# Nanobody variants against a hydroxypyruvate isomerase

The site on this Terrabacteria-group hydroxypyruvate isomerase posed a mixed chemical problem. It consisted mostly of loops, with nonpolar side chains lying among charged residues and exposed backbone, so a binder had to cover greasy surface without stranding polar groups.

Target sequence: MRFSANVCMLFCELPFLARFEAAAACGFGAVELWWPAGLDHGALGEAVRRAGVEVALMNLDAGDVAGGDRGYVNDASRSAEFRRHVPAALDLAERLGCRQVNALAGRALPGVDAGAQLATARENIGFAADAAAQRGIRVVIEPVNPVENPGYLLPHSGECADFIASLGRENVRLQYDVYHAQRTEGELSETIARLLPTIGHVQIADAPGRGEPGTGEIRFAHVLGLLERLGYAGHVGLEYRPTTPATADSFGWIEELGLTRR

Starting nanobody: EVQLVESGGGLVQPGGSLRLSCAASMFTFSDYQMGWFRQAPGQEREFVAWILWNGWSTYYSDSAKGRFTISRDNAKNTVYLQMNSLKPEDTGVYFCAFPLYYYGGPGGFSSWGQGTQVTVSS

Modelled complex:
């Protein structure tokens, strides 16, 4: 089992660039992050290098997330914006040694046909996938729960897998976030088994509450054991809100499950 | 668009107290760290206090430590700064902020309100 520490939700008690060394000090060999808008890419690259960690995943820009955006590939009026972003994001991914990027699908636009939005998303994600393929980078698409993200365009894993298949690109895979799946559709074991060939990245948090494993109702011994038995070879991203004041105190569940942090 | 609206400033004598409020229109307020900053005339904006998304961790500048308390009410999308034992040096415009880029690191607080004036004089 290979874990990646999400430094956008973990170590929030620390300045962002210090979080990479903090993850390494906790024993993680890999990290993941959202789009680091406004950060100096050289300073970010140096922080990653100094920590000696692998970058398992980086998100592409998702827009004004504080204002409610959850991606904008579905918005035809912003296609030029997205397509300008893609080469810059892939340059950063290469600088970080990151070979996997997440493209958020967006929340449905009021008054716009859902089919039109999906067609726009196919065109924009296809553009990103083609550009990424030239650099040996994979694109992942993540189902995101609609309870916390009203109107999310692709909230179900099966529909997301169908969307991925419709793109016809070998370098597009599913990002299966166990937290979002539990909040949306459940059936974690059957869905993982069915969709495993499509899965490029997995993320975990417990539900309810999005805390570390053991703070909610998900039996992670079973879920993580299933991933191992099925031969899942990717990373498992830790994308949770620590229930401890210091993030470092929230990792005891790993050893309790007989797993390692690397 | 996110709006941050500060209030509660005013004129106060040295040793007095004020409570600042900041109402935020974020989509999910409880996802974000919040901070207070201040700017005296002719000075650069300086850090005052910071609070984690769930309120469990707080940090203060040396000048604020022991006198100021940051808190938040996630049900009301509001962050507060209780200022006690005020000094003339505390005079300035007080801004609340959130990390435009989520993350609270160096340069992480870049989305600001209009500010509220605090004046400490006899």
């Amino acid at each position: 089992m290979r874990f990646s520490a999400n430094v956008c939700m973990l170590f929030c008690e620390l300045p962002f660039l210090a979080r990479f060394e903090a993850a390494a000090a906790c024993g993680f060999g890999a990290v993941e992050l959202w789009w680091p808008a406004g950060l100096d890419h050289g300073a970010l690259g140096e922080a990653v290098r100094r920590a000696g960690v692998e970058v398992a995943l980086m998100n592409l820009d998702a827009g004004d997330v504080a204002g409610g955006d959850r991606g904008y590939v579905n918005d035809a009026s912003r296609s030029a914006e997205f397509r300008r972003h893609v080469p810059a994001a892939l340059d950063l991914a290469e600088r970080l040694g990151c070979r996997q990027v997440n493209a958020l699908a967006g929340r449905a636009l009021p008054g716009v046909d859902a089919g039109a939005q999906l067609a726009t998303a196919r065109e924009n994600i296809g553009f990103a996938a083609d550009a990424a393929a030239q650099r040996g980078i994979r694109v992942v698409i993540e189902p995101v729960n609609p309870v916390e993200n009203p109107g999310y365009l692709l909230p179900h894993s099966g529909e997301c897998a169908d969307f991925i298949a419709s793109l016809g690109r070998e370098n597009v895979r599913l990002q299966y976030d166990v937290y979002h799946a539990q909040r949306t559709e459940g059936e974690l074991s059957e869905t993982i088994a069915r969709l495993l060939p499509t899965i490029g990245h997995v993320q975990i948090a417990d539900a309810p509450g999005r805390g570390e494993p053991g703070t909610g109702e998900i039996r992670f011994a079973h879920v993580l054991g299933l991933l191992e038995r099925l031969g899942y070879a990717g990373h498992v991203g830790l994308e949770y809100r620590p229930t401890t004041p210091a993030t470092a105190d929230s990792f005891g569940w790993i050893e309790e499950l007989g797993l390692t942090r690397r | 668009e996110v709006q941050l609206v500060e209030s509660g400033g005013g004129l106060v004598q040295p040793g007095g107290s004020l409570r600042l409020s900041c109402a935020a229109s974020m989509f999910t307020f409880s996802d974000y760290q919040m901070g207070w900053f201040r700017q005296a005339p002719g000075q650069e904006r300086e850090f005052v206090a910071w609070i984690l998304w769930n309120g469990w961790s707080t940090y203060y500048s040396d000048s604020a430590k022991g006198r100021f308390t940051i808190s938040r009410d996630n049900a009301k999308n509001t962050v507060y700064l209780q200022m006690n034992s005020l000094k003339p040096e505390d005079t300035g415009v007080y801004f609340c902020a959130f990390p435009l880029y989520y993350y609270g690191g160096p340069g992480g607080f870049s989305s600001w309100g209009q500010g509220t004036q605090v004046t400490v004089s006899s």

All structures, and all verdicts on whether binding rose, fell or held steady, were computed rather than measured. Numbering runs sequentially along each chain, not by an antibody scheme. Every replacement was made in the binder, on the best design so far, called the incumbent.

1. Tyr59Asn in CDR2 was combined with Tyr102Pro and Gly107Glu in CDR3. Tyr102 had rested against target Trp34, while the other two had no lasting partner. The variant was predicted to bind far more tightly and became the incumbent. Pro102 touched target Trp34 and Val65, and Glu107 met target Pro15 and Phe16, hydrogen-bonding to the latter's backbone. Binder Tyr103 also gained target Met9, Cys12 and a hydrogen bond to Arg241. Proline may have stiffened the loop while glutamate capped a target helix, but their shares were not separated.

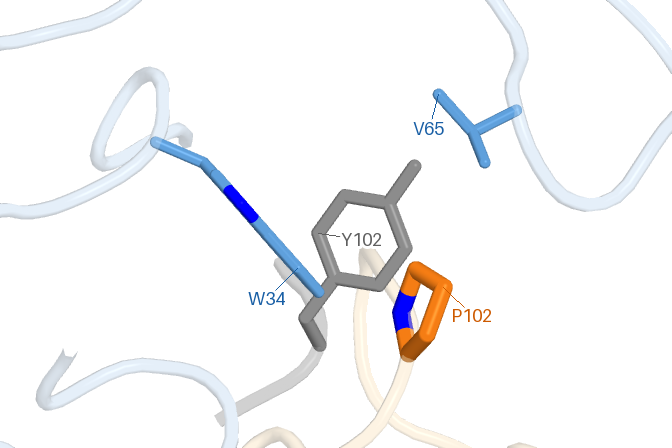
Tyr102Pro beside target Trp34 and Val65, with the old side chain gray, the new one orange and the target's residues blue. In every panel, a dashed line is a polar contact in that particular model; the text counts only contacts that most of the models share.

2. Trp56Gly, Pro102Trp and Gly105His came next. On the target, Trp56 of CDR2 had covered Thr243, Thr244 and Pro245, Pro102 had touched Trp34 and Val65, and Gly105 had grazed Leu14, Phe16 and Arg19. Predicted binding was far weaker. Gly56 lost the target loop and Trp102 kept only Trp34, although His105 reached target Leu14 and Pro15. Lost aromatic surface and a reshaped CDR3 could both have contributed.

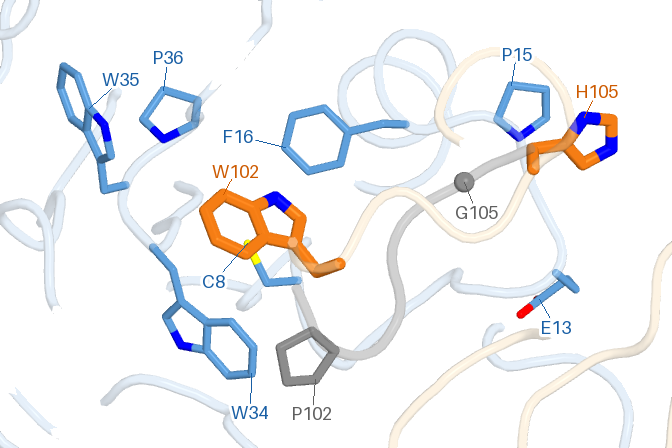
Pro102Trp and Gly105His near target Pro15, Phe16 and Trp34, with the old binder laid onto the new pose.

3. Trp56Gly was joined by Phe98Lys and Gly104Asp. The old residues had, respectively, covered target Thr243 to Pro245, touched target Ala66 and brushed target Arg19. This design was predicted to bind far more weakly. It could not be placed reliably on the target, so no contacts explained the loss.

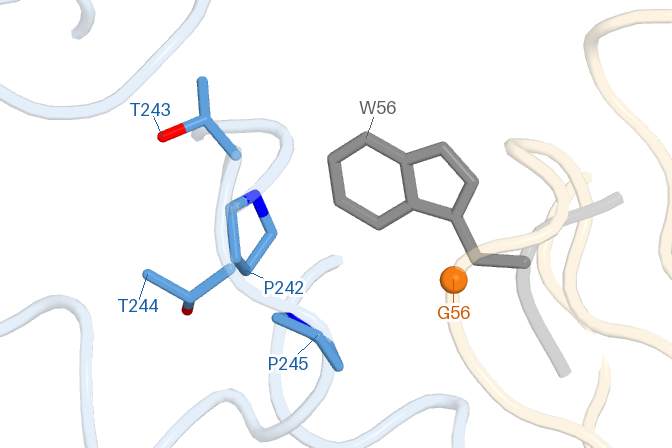
Trp56Gly with target Pro242, Thr243, Thr244 and Pro245.

4. Gln33Gly changed a CDR1 residue that had hydrogen-bonded to the backbone of target Cys12. The prediction was for weaker binding. Gly33 held no lasting contact, though binder Leu100 gained target Gly38. The missing bond or glycine's added flexibility may have been responsible.

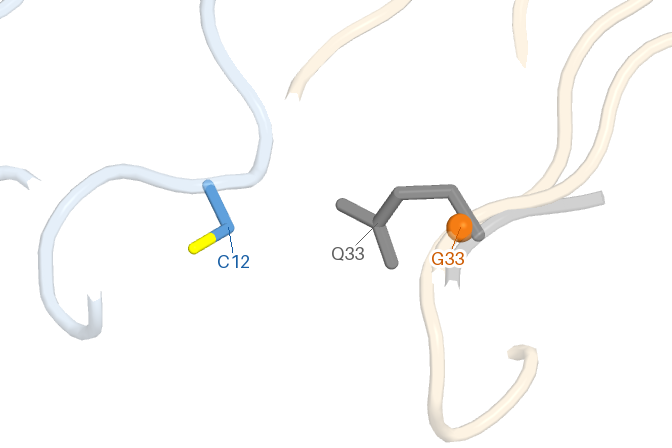
Gln33Gly beside target Cys12.

5. Trp53Ile put a branched aliphatic side chain in CDR2, where an indole had lain against target Arg241. Modelled binding weakened sharply. Ile53 still touched Arg241, but despite new contacts elsewhere, binder Gln33, Leu100 and Pro102 lost target Cys12, Ala37 and Val65, respectively. An aromatic face probably suited arginine's flat, charged group better.

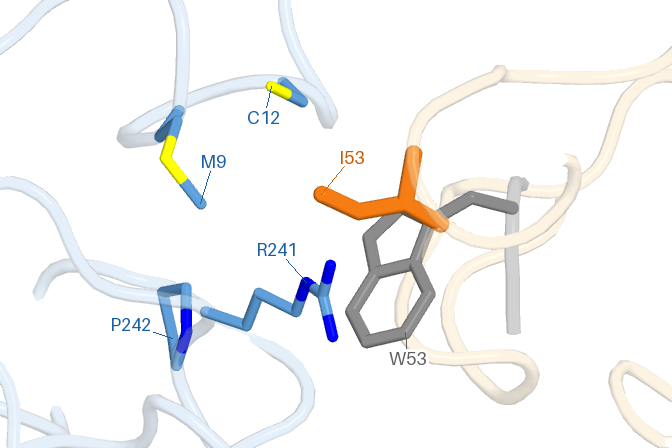
Trp53Ile among target Met9, Cys12, Arg241 and Pro242.

6. Tyr101Phe removed the hydroxyl from a CDR3 ring that had only skimmed target Trp35, Pro36 and Ala37. Predicted to bind more tightly, this variant became the incumbent. Phe101 settled among target Phe16, Pro36, Ala37 and Leu39, a nonpolar patch where a hydroxyl was probably costly to bury.

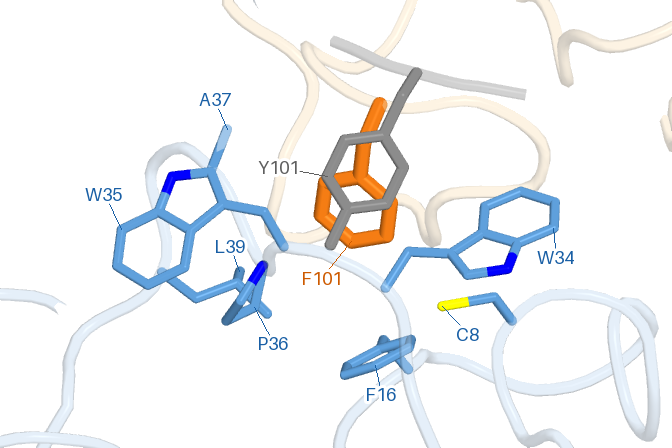
Tyr101Phe with target Phe16, Trp35, Pro36, Ala37 and Leu39.

7. Phe27Glu and Trp53Tyr accompanied the reversion Asn59Tyr. Phe27 of CDR1 had touched target Gly68, Arg70 and Arg107 and shared a backbone hydrogen bond with Ala66. Trp53 had lain against target Arg241, and Asn59 had lacked a partner. Tighter binding was predicted, and all three were carried forward. Glu27 kept the backbone bond and Gly68 contact while forming a salt bridge with target Arg107. Tyr53 touched target Cys12 and Arg241, and Tyr59 bonded to the backbone of target Glu13, although binder Gln33 lost its bond to Cys12. Charge pairing plausibly helped, but no replacement was isolated.

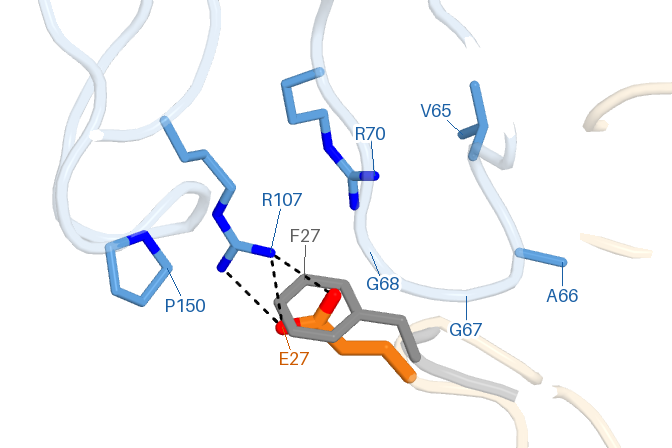
Phe27Glu near target Ala66, Gly68, Arg70 and Arg107.

8. Gln33Gly, Trp56Phe and Gly105Tyr were tried together. On the target, Gln33 had lightly touched Cys12 and Arg19, Trp56 had covered Thr243 to Pro245, and Gly105 had grazed Phe16 and Arg19. The combination was predicted to bind far more weakly. Neither Gly33 nor Phe56 held a contact. Tyr105 lay along target Glu13 to Pro15, but binder Pro106 lost Pro15, suggesting that the added ring displaced its neighbor.

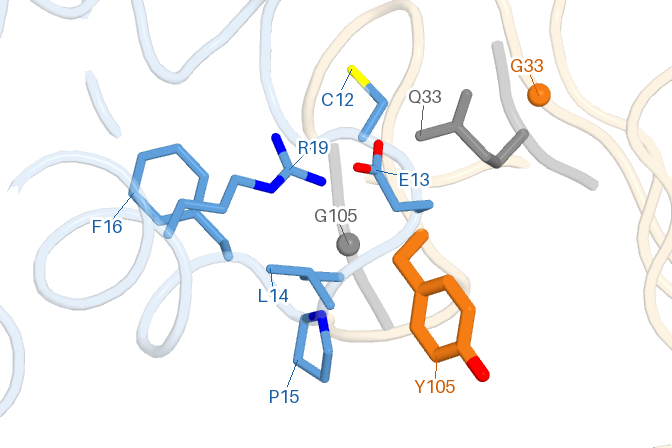
Gly105Tyr and Gln33Gly with target Cys12 through Phe16 and Arg19.

9. Met26Leu, Tyr53Arg and Gly104Lys followed. Met26 had contacted target Ala66, Tyr53 had met target Cys12 and Arg241, and Gly104 had brushed target Arg19. Computed binding fell steeply, and no dependable structure emerged. Repulsion between the new positive charges and the target's arginines was possible, but there were no contacts to confirm it.

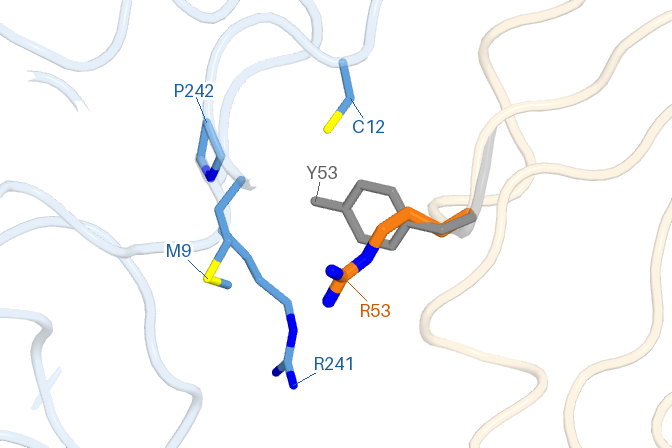
Tyr53Arg near target Cys12 and Arg241, with the variant laid onto the earlier design's pose.

10. Gln33Gly and Trp56Phe were paired with Gly104Ser. Gln33 had skimmed target Cys12 and Arg19, Gly104 had grazed the same arginine, and Trp56 had covered target Thr243 to Pro245. Far weaker binding was predicted. Phe56 kept its loop contacts this time, and Ser104 stayed marginal, but binder Glu27 lost its backbone bond, while Phe101 and Pro106 lost target Pro36 and Pro15. Gln33Gly, already unfavorable alone, may have loosened the binder's loops.

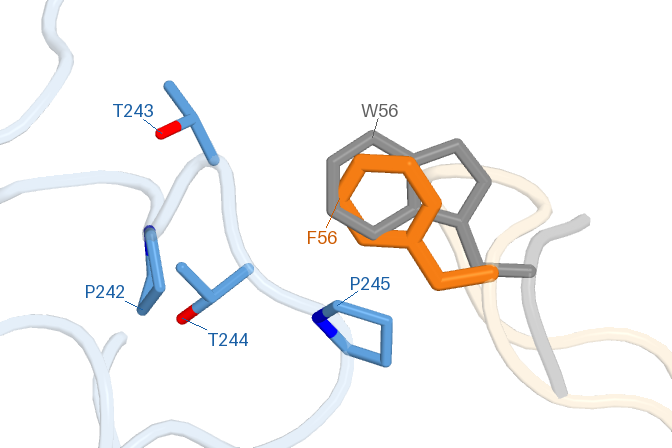
Trp56Phe against target Pro242 through Pro245.

11. Gln33Tyr, Phe101Ile and Gly105Lys were combined. Phe101 had occupied the target patch of Phe16, Pro36, Ala37 and Leu39, while the others had made glancing contacts around target Arg19. The variant was predicted to bind far more weakly. Tyr33 hydrogen-bonded to target Cys12 and Arg19, and Lys105 reached Phe16 and Leu39, but Ile101 kept only Pro36. Binder Glu107 also lost its packing against target Pro15 and Phe16. The additions apparently could not repay these losses.

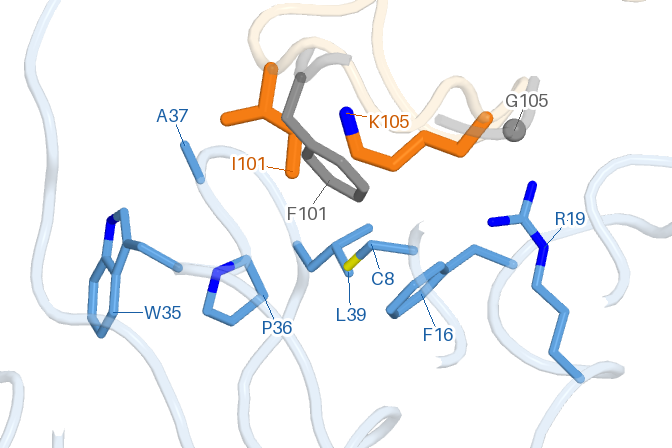
Phe101Ile and Gly105Lys among target Phe16, Arg19, Pro36, Ala37 and Leu39.

12. The reversion Glu27Phe came with Phe101Arg and Gly105His. Glu27 had paired with target Arg107, Phe101 had filled the nonpolar patch, and Gly105 had grazed target Phe16 and Arg19. Binding was predicted to weaken. Phe27 traded the salt bridge for broader packing, and His105 met target Leu14 and Pro15. Arg101 bonded to the backbone of target Ala37 but gave up Phe16 and Leu39, perhaps because its charge suited that surface poorly.

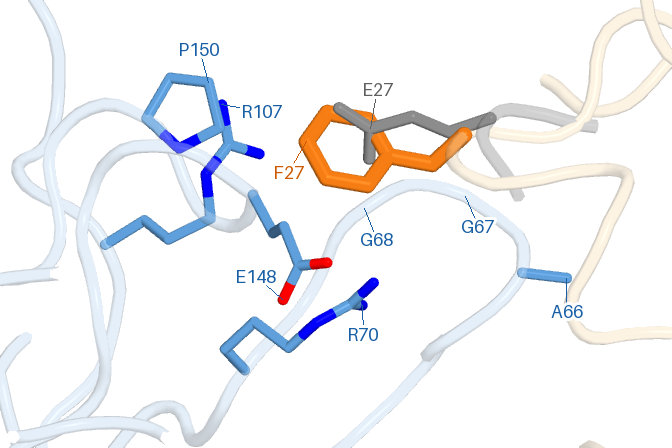
Glu27Phe near target Ala66, Gly68, Arg70, Arg107 and Pro150.

13. Gly105Trp alone replaced the glycine that had skimmed target Phe16 and Arg19. This design was predicted to bind more weakly. Trp105 spread over target Glu13, Leu14 and Pro15, and binder Gln33 regained its bond, but binder Tyr103 lost target Cys8 and Cys12, and Pro106 lost Pro15. Bulk here probably disturbed the fit of CDR3, consistent with every other variant at this position.

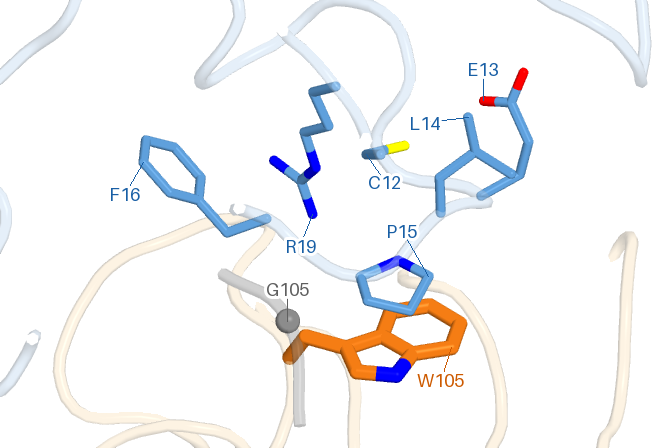
Gly105Trp beside target Cys12 through Phe16 and Arg19.

14. Gln33Trp, Leu100Met and Phe101Trp came together. Gln33 had brushed target Cys12 and Arg19, Leu100 had touched target Ala37 and Gly38, and Phe101 had sat in the nonpolar patch. Predicted binding was much weaker. Trp33 engaged target Cys12 and Glu13, Met100 kept only Ala37, and Trp101 shifted to target Phe16 and Trp34. Binder Glu27 lost its backbone bond. The indole may have been too large for the patch, though its effect was not isolated.

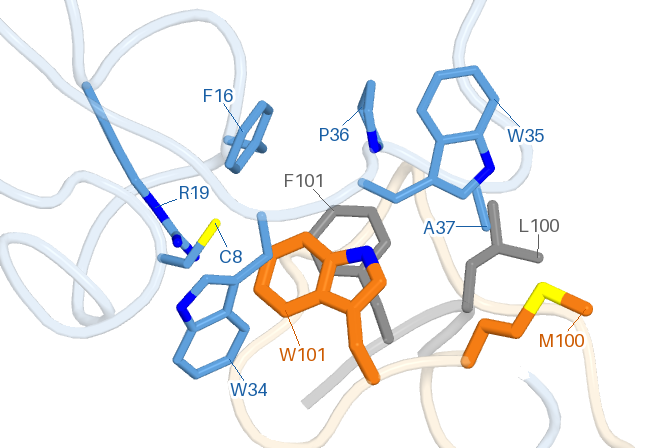
Phe101Trp and Leu100Met with target Phe16, Trp34, Pro36 and Ala37.

15. Glu107Asn shortened and neutralized a side chain that had lain against target Pro15, Phe16 and Leu17, hydrogen-bonding to the backbone of the latter two. The variant was predicted to bind far more weakly. Asn107 merely grazed target Leu17 and Leu39. Backbone NH groups at the start of a helix attract a carboxylate, and asparagine probably lacked both the reach and the charge to cap them.

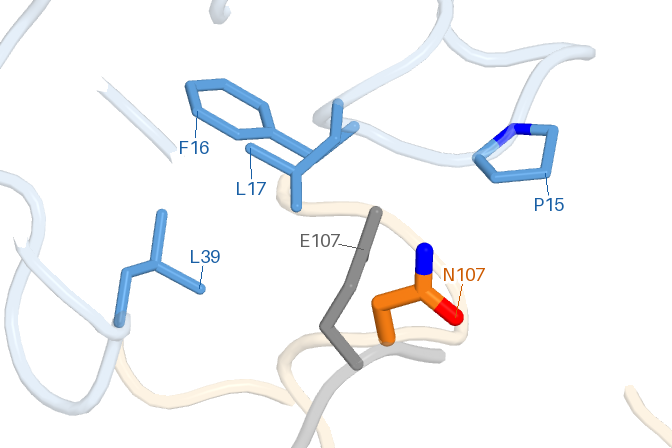
Glu107Asn near target Pro15, Phe16, Leu17 and Leu39.

The best design was that of trial 7, predicted to bind far more tightly than the start. It carried Phe27Glu, Trp53Tyr, Tyr101Phe, Tyr102Pro and Gly107Glu, with position 59 back at tyrosine.

Final sequence: EVQLVESGGGLVQPGGSLRLSCAASMETFSDYQMGWFRQAPGQEREFVAWILYNGWSTYYSDSAKGRFTISRDNAKNTVYLQMNSLKPEDTGVYFCAFPLFPYGGPEGFSSWGQGTQVTVSS

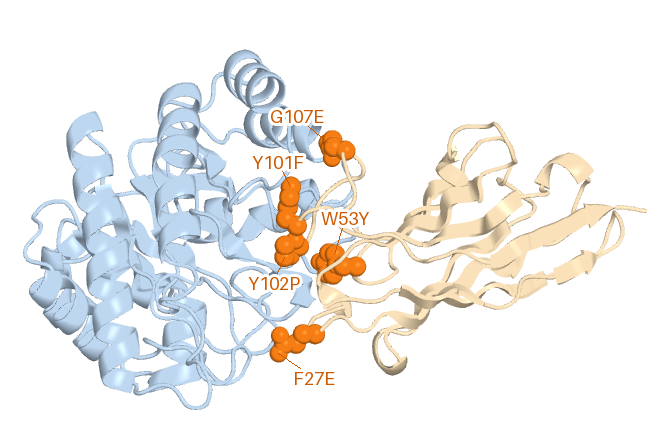
The final complex, with the target pale blue, the binder pale orange and side chains that differ from the start as orange spheres.

The predictions favored a binder with glutamate at 107 for the start of the target's Phe16 helix, phenylalanine at 101 for the adjoining nonpolar patch, and an aromatic ring at 53 against target Arg241. Single replacements supported each of these. Support came only from combined replacements for binder Glu27 beside target Arg107, Trp56 over target Thr243 to Pro245, and Pro102 against target Trp34 and Val65. Binder Asp31, salt-bridged to target Arg241, Tyr32, bonded to target Ala66, and the widely engaged Tyr103 also carried the modelled interface but were never varied.

The predictions disfavored glycine at binder position 33, bulk at 105 and, less certainly, any side chain at 104 or positive charge facing the target's arginines. Larger residues often gained contacts of their own while established ones were lost, so the favored binder kept its CDR3 glycines and the fit of the loop around them.